Antibody Fv designs against a Pseudonocardiaceae DUF11 domain-containing protein

Target, possibly one domain of the protein: MLTTAALLAATLLSGAANVPLPARADISVDLALTSTIVLPGARVELSITNHGPEPLTSATIVVRFGADAGVAQPAPCTFDAAADTLTCPFGPLPVGGTATISTTTYFLLGGPPTRFANTAARTVSTPLDPNSANDTDSEYCTYLGGGFPPPPVPTLYC

Starting Fv: VH: QVQLVESGGGVVQPGRSLRLSCAASGFTFNYYSMHWVRQAPGKGLEWVALIGWNGEGTYYADSVKGRFTISRDNSKNTVYLQVNTLRAEDTALYYCARLNYVKSSKMALFLDYWGQGTLVTVSS VL: QSVLTQPPSVSAAPGQMVTISCSGSSSLIEDYTVSWYQHLPGTAPKLLIYDDSSRPSGIPDRFSGSKSGTSVTLGITGLQTGDEADYYCGTFDDNLQRFVFGGGTKLTVL

The two are predicted to dock like this:
């Protein structure tokens, strides 16, 4: 009469096998900057794509500019001028869907030639995104103002 | 002291051309886009053209597109407006202005310094 | 017609207050910042207000700017005869890369 231990072991294995996987949506982030020509700046295009398996309910992406920046038309994003960050909300997105937010950023540049990175990162999403490999994207800009050899035309390209 | 001084206006017949100049001083010229704005007799201010900070990119009002050409020489701190195929409606006082920008809750863009203007009169 | 709409004229007595309105589409007024310009006869235009409500150095605080929805307002208190001028609102349309002026408002101080 020692079958009770075997039934308990089978019950525990069956219980563990029935735990459902959490809902997930794999969101990739793409950041593209194209230099503007009126003033030193860039047109910013921030895109997300939902790779599934679940539909996206919401996501928040933060763009951090690597130079002192201003944003002409921040909505629907919120711009933090002290942090040089643009916080962008995305709403529902079906599997395979892509959504884009566009704006223009002007850089308050001075001093020597420099190269700076602008980054986009997903900070939160619903449902959970377990894939961190595609949560960020970076775009570099290069400023060639007033430098050597003289006298170059000041340039910004991204 | 920021200073913008326009020149090159005059009295001309329809179909003729002029070259307007704007000499700039007191600021780092090649950091700013430069604009031309005109005022016809009895009319309001009309934006005419801009040229980008590095001399690339030019934009025009529809009323002058194809007839006017804006250019700049950053080594001379000077912006130019070539005004071709002049018409009676081009009679105006032509101002040079600097587009400035500041960071606040969003980037503000505005024309902060203006010249005194140069008069173009198109008359038969 | 201008895409920024201003009344053609306003008037008030010295010492009084006046407001000058400027209205347009949300894509010009709400999405961008507005600036105001004073054009006194025989002089260059002068910046009065930028970034909707900011005053450049040298502009007295009796000039004020405000924005509500798709409408902006220049306020002038303590009117002086020297305030008699044309007043323009303006904005830079960053999508079209052009500056846009209102039609202008003639202020008469009676």

The site combined a hydrophobic loop, Ile37 to Pro40, with the Asp68 to Pro74 loop, Asp84, the stretch from Thr104 to Gly111, and Pro154 to Leu156. Numbering is sequential along each chain. Antibody residues carry a heavy-chain or light-chain label, and unlabelled residues belong to the target. All structures and binding effects described here were computational predictions, not measurements.

Step 1 combined heavy-chain M107H with light-chain D94V and N95E, and the variant was expected to be a much weaker binder. No reliable pose emerged. Heavy-chain Met107 had lain against Gly70, Val71, Tyr106 and Leu108, a greasy patch that may suit histidine poorly. Valine also could not replace the hydrogen bonds from light-chain Asp94 to Thr104 and Tyr106. Light-chain Asn95 had only grazed Gln73.

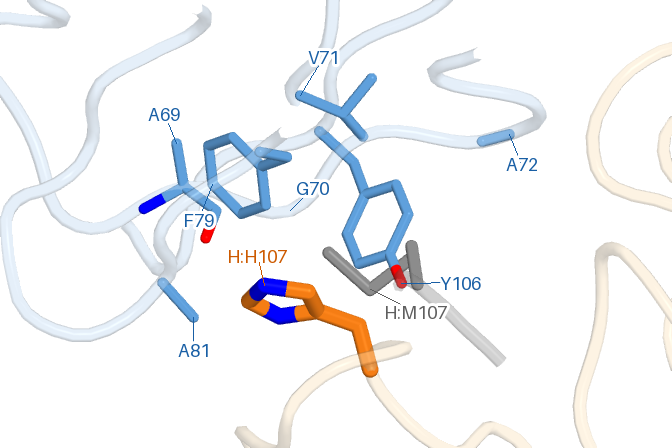
Heavy-chain M107H near Gly70, Val71 and Tyr106, with the old side chain gray, the new one orange and target residues blue. Each close-up shows one of several predicted models, with close polar atoms joined by dashes; a bond that most other predictions lack is treated as absent in the text.

Step 2, heavy-chain G57M with light-chain D31Y and D94K, was also expected to give a much weaker binder. Its placement was uncertain. Both light-chain aspartates had accepted hydrogen bonds, Asp31 from Gln73 and Asp94 from Thr104 and Tyr106, and longer replacements may have disrupted these. Heavy-chain Gly57 had merely brushed Ile37.

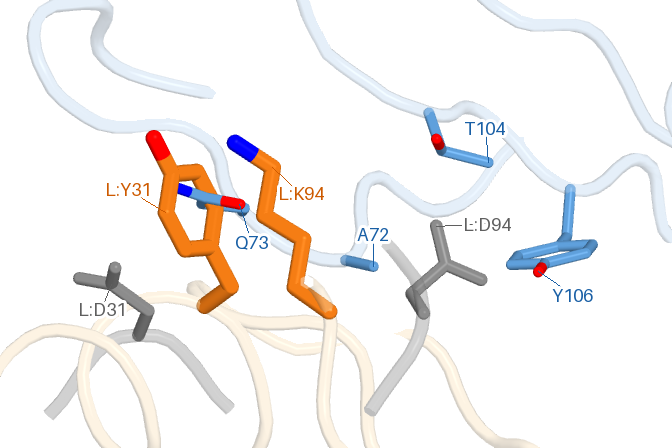
Light-chain D94K and D31Y, laid onto the earlier pose, near Gln73, Thr104 and Tyr106.

Step 3 introduced heavy-chain W53Y and Y101M with light-chain Y32K. The result was expected to be a stronger binder and became the parent sequence. Heavy-chain Tyr53 covered less surface than tryptophan, but kept the backbone pairing with Val38 and added a hydrogen bond to the Leu156 backbone. Flexible heavy-chain Met101 reached beyond Leu39 to Pro40, Tyr106 and Leu108. Either could explain the gain, while light-chain position 32 stayed peripheral.

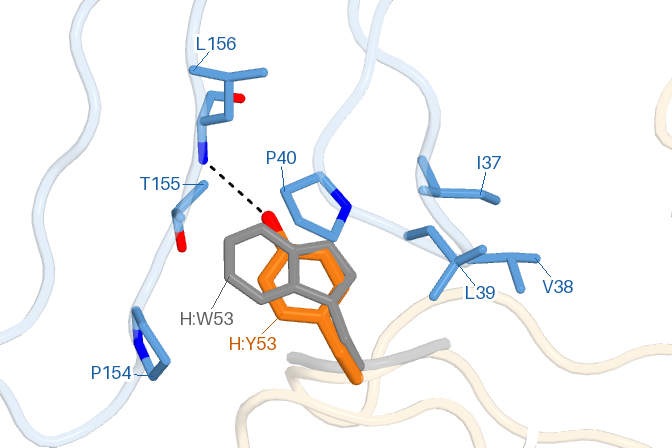
Heavy-chain W53Y beside Val38, Leu39, Pro40, Thr155 and Leu156.

Step 4 paired heavy-chain Y31S with light-chain Q97D, giving what was expected to be a stronger binder, and both mutations were carried forward. The smaller heavy-chain residue gave up contact with Gly110, while nearby heavy-chain Ser33 settled against Val38 and Leu39. Light-chain Asp97 touched Val38 as glutamine had. Closer seating on the hydrophobic loop may have helped, but neither mutation could be credited alone.

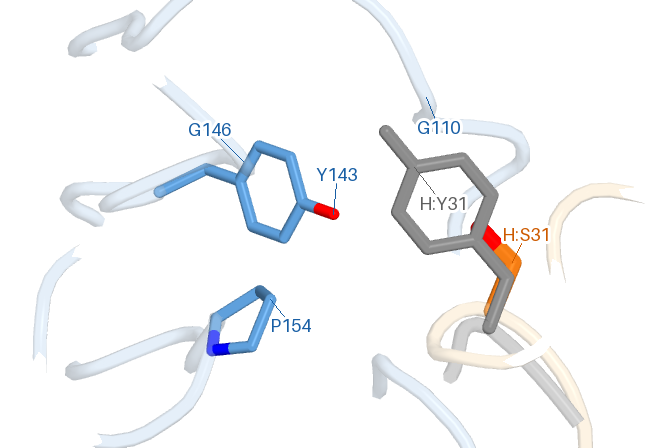
Heavy-chain Y31S near Gly110, Tyr143 and Pro154.

Step 5 made heavy-chain S31Y and light-chain D31K, and this pair was expected to make a weaker binder than the parent sequence. The tyrosine regained Gly110, and the lysine lay against Gln73 as aspartate had. These contacts did not explain the decline.

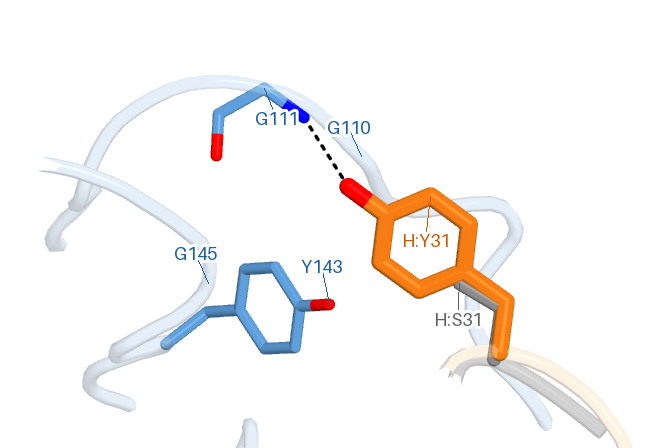
Heavy-chain S31Y near Gly110, Gly111 and Tyr143.

With heavy-chain S33A and light-chain D31K, step 6 was likewise expected to yield a weaker binder. Alanine scarcely reached Val38 and Leu39, and the lysine barely met Gln73. Heavy-chain Tyr59 also left Ile37 and heavy-chain Leu109 left Tyr106, suggesting a looser fit.

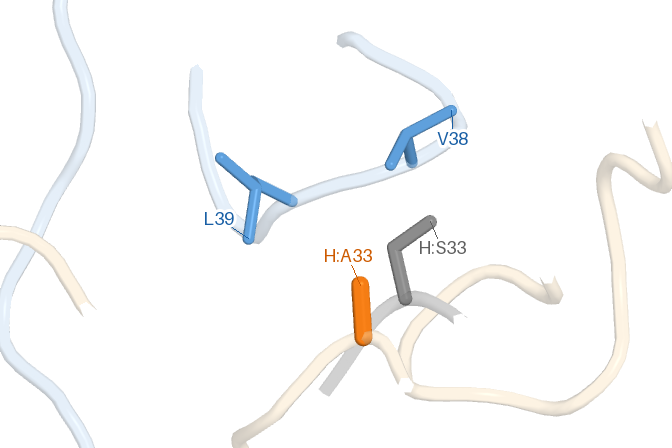
Heavy-chain S33A beside Val38 and Leu39.

Step 7 brought together heavy-chain S31Y and S33A and light-chain D31K. This variant was expected to be a much weaker binder. The tyrosine hydrogen-bonded to the Gly111 backbone and the lysine's backbone bonded to Gln73, but the alanine again made little contact, and packing on Ile37, Pro74 and Tyr106 slipped. Comparison with step 5 suggested that the alanine was costly in this background.

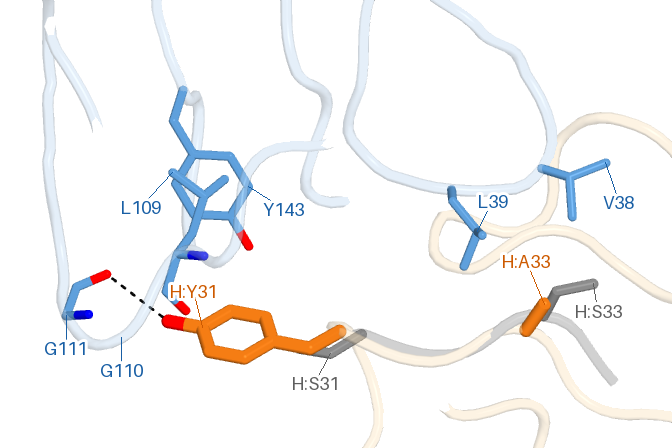
Heavy-chain S31Y and S33A near Val38, Leu39, Gly110, Gly111 and Tyr143.

In step 8, heavy-chain Y53F and L109Y produced a variant expected to be a much weaker binder. The complex could not be modelled with confidence. Phenylalanine lacked the hydroxyl that presumably bonded to Leu156, and tyrosine may have been too bulky where heavy-chain Leu109 had rested on Tyr106. The two effects could not be separated.

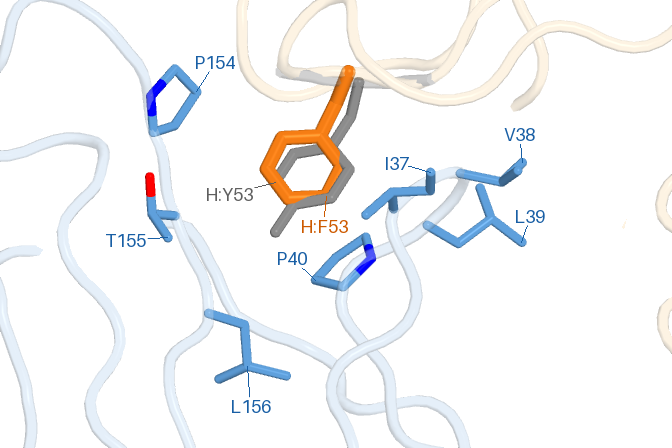
Heavy-chain Y53F near Val38, Pro40, Thr155 and Leu156.

Step 9 combined heavy-chain S31Y and F110P with light-chain D31K. It was expected to give a stronger binder, and the variant became the parent sequence. Heavy-chain Tyr31 packed on Gly110 and hydrogen-bonded to its backbone, while the lysine stayed on Gln73. Only the proline distinguished this variant from that of step 5, so it accounted for the reversal. Neither phenylalanine nor proline there held a steady target contact, so it may have acted by shaping the third heavy-chain binding loop.

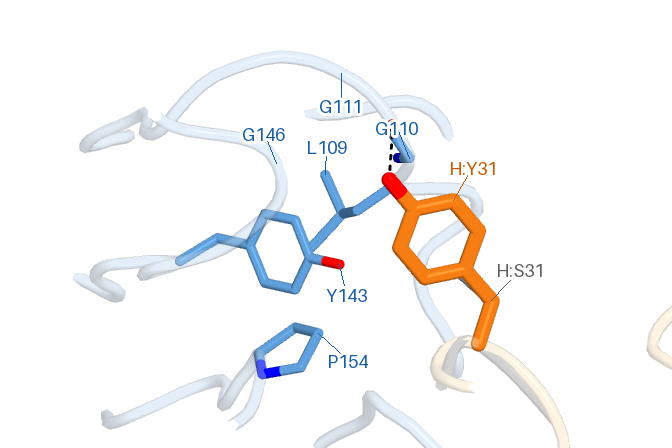
Heavy-chain S31Y near Leu109, Gly110, Gly111 and Tyr143.

Step 10, heavy-chain K103F with light-chain Q97's earlier replacement now mutated as D97W, was expected to give a much weaker binder. Heavy-chain Lys103 had formed salt bridges with Asp68 and Asp84 and hydrogen bonds to the Ala69 and Ala81 backbones. Phenylalanine offered only packing, including on Phe107 and Leu108. The tryptophan reached Thr36 as well as Val38, and the pose shifted. Losing the charged anchor was a likely cause, though the added light-chain bulk may have contributed.

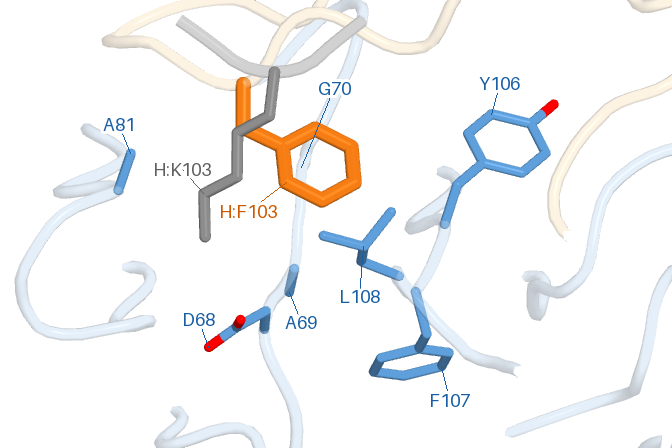
Heavy-chain K103F near Asp68, Ala69, Ala81, Phe107 and Leu108.

Heavy-chain G52P and Y59L with light-chain K32H made up step 11, whose product was expected to be a much weaker binder. It had no dependable pose. Proline may have distorted the backbone just before heavy-chain Tyr53, and leucine removed a ring that had rested on Val38. Light-chain Lys32 had only skimmed Gln73.

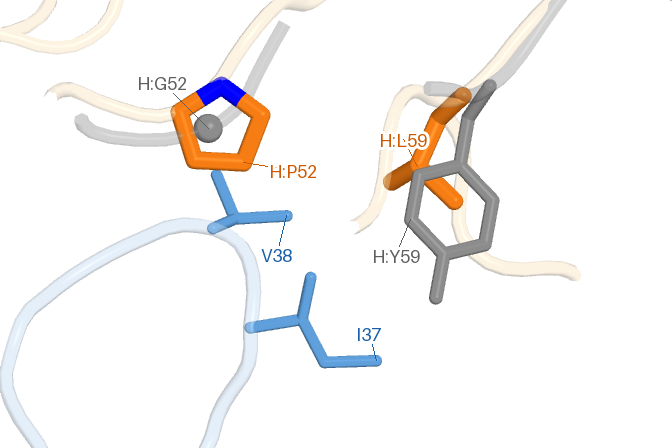
Heavy-chain G52P and Y59L, laid onto the earlier pose, beside Ile37 and Val38.

Step 12 made heavy-chain Y32H, S33A and S105D. The variant was expected to be a comparable binder, and the parent sequence stayed. The histidine, like the tyrosine, had no steady contact, and the aspartate remained marginal near Phe79. The alanine loosened contact with Val38 without a net penalty, suggesting that its cost depended on context.

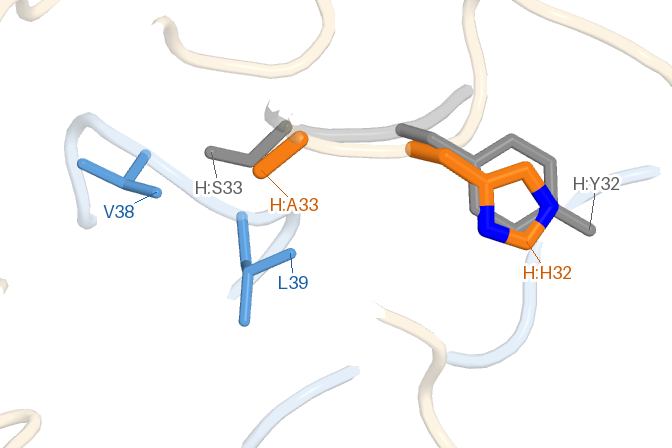
Heavy-chain S33A and Y32H near Val38 and Leu39.

Heavy-chain N30T and S105D, in step 13, left the expected binding essentially unchanged. Threonine rested on Pro154 as asparagine had, and the aspartate only brushed Phe79 and Ala81.

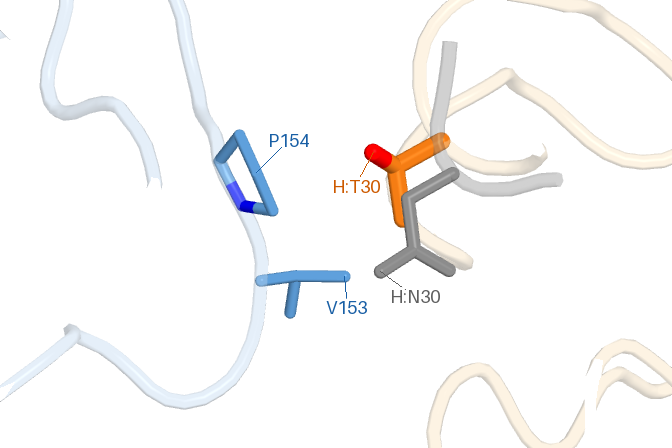
Heavy-chain N30T beside Val153 and Pro154.

Step 14 joined heavy-chain N30T, Y32H and S105D, and was expected to give neither a stronger nor a weaker binder. Threonine kept Pro154, the other two made only glancing contacts, and heavy-chain Tyr53 picked up Ile37. These edge positions appeared tolerant, and the mutations were not kept.

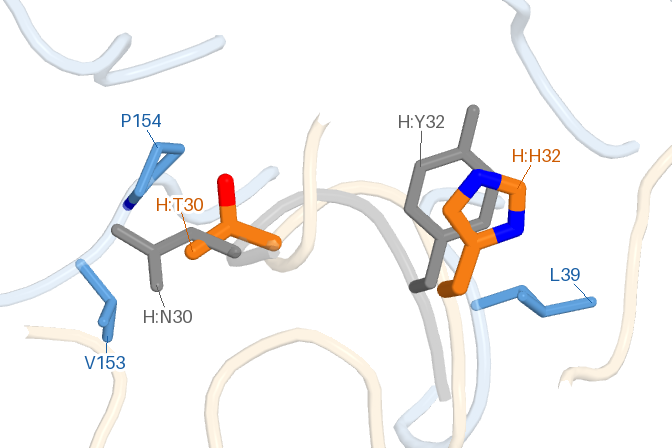
Heavy-chain N30T and Y32H near Leu39, Val153 and Pro154.

Step 15 combined heavy-chain L50V and G57L with light-chain K31S. A much weaker binder was expected, and no convincing pose was found. The shorter side chains may have lost the packing of heavy-chain Leu50 on Val38 and light-chain Lys31 on Gln73. As in step 2, a large residue replacing heavy-chain Gly57 may have crowded Ile37 or strained its own loop.

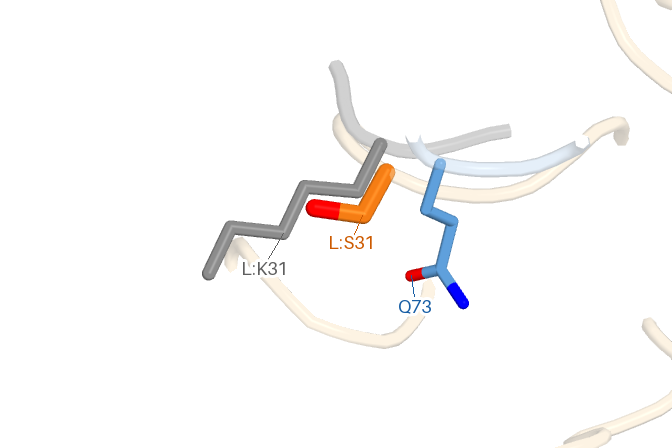
Light-chain K31S beside Gln73.

The best design overall came from step 9 and carried heavy-chain W53Y, Y101M and F110P with light-chain D31K, Y32K and Q97D. It was expected to be a much stronger binder than the starting Fv, with moderate confidence in the modelled interface.

Final Fv: VH: QVQLVESGGGVVQPGRSLRLSCAASGFTFNYYSMHWVRQAPGKGLEWVALIGYNGEGTYYADSVKGRFTISRDNSKNTVYLQVNTLRAEDTALYYCARLNMVKSSKMALPLDYWGQGTLVTVSS VL: QSVLTQPPSVSAAPGQMVTISCSGSSSLIEKKTVSWYQHLPGTAPKLLIYDDSSRPSGIPDRFSGSKSGTSVTLGITGLQTGDEADYYCGTFDDNLDRFVFGGGTKLTVL

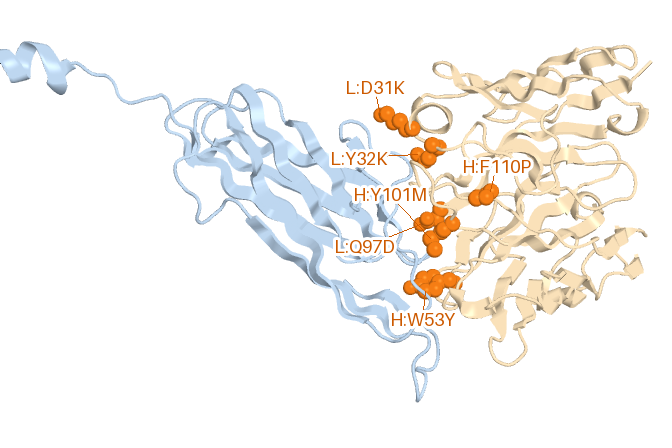
The whole final complex, with the target pale blue, the binder pale orange and side chains that differ from the start as orange spheres.

The predictions favored a binder that enclosed Val38 and Leu39 and anchored a positive charge between Asp68 and Asp84. Heavy-chain Tyr53 supplied a ring and a hydroxyl, supported around Val38 by heavy-chain Ser33, Leu50 and Tyr59 and light-chain Phe92. Heavy-chain Lys103 supplied the charge. Flexible hydrophobic side chains at heavy-chain 101, 107 and 109 suited the surface around Tyr106 and Leu108, and light-chain Asp94 provided a hydrogen-bond acceptor for Tyr106. Proline at heavy-chain 110 was favored alongside heavy-chain Tyr31 and light-chain Lys31.

The predictions disfavored variants that removed the charged anchor, the heavy-chain Tyr53 hydroxyl, heavy-chain Met107 or light-chain Asp94, or that replaced heavy-chain Gly52 with proline or heavy-chain Gly57 with a large residue. Those mutations always came with others, so each remains a caution rather than a proven cause. Heavy-chain positions 30, 32 and 105 tolerated the substitutions tried, without predicted benefit.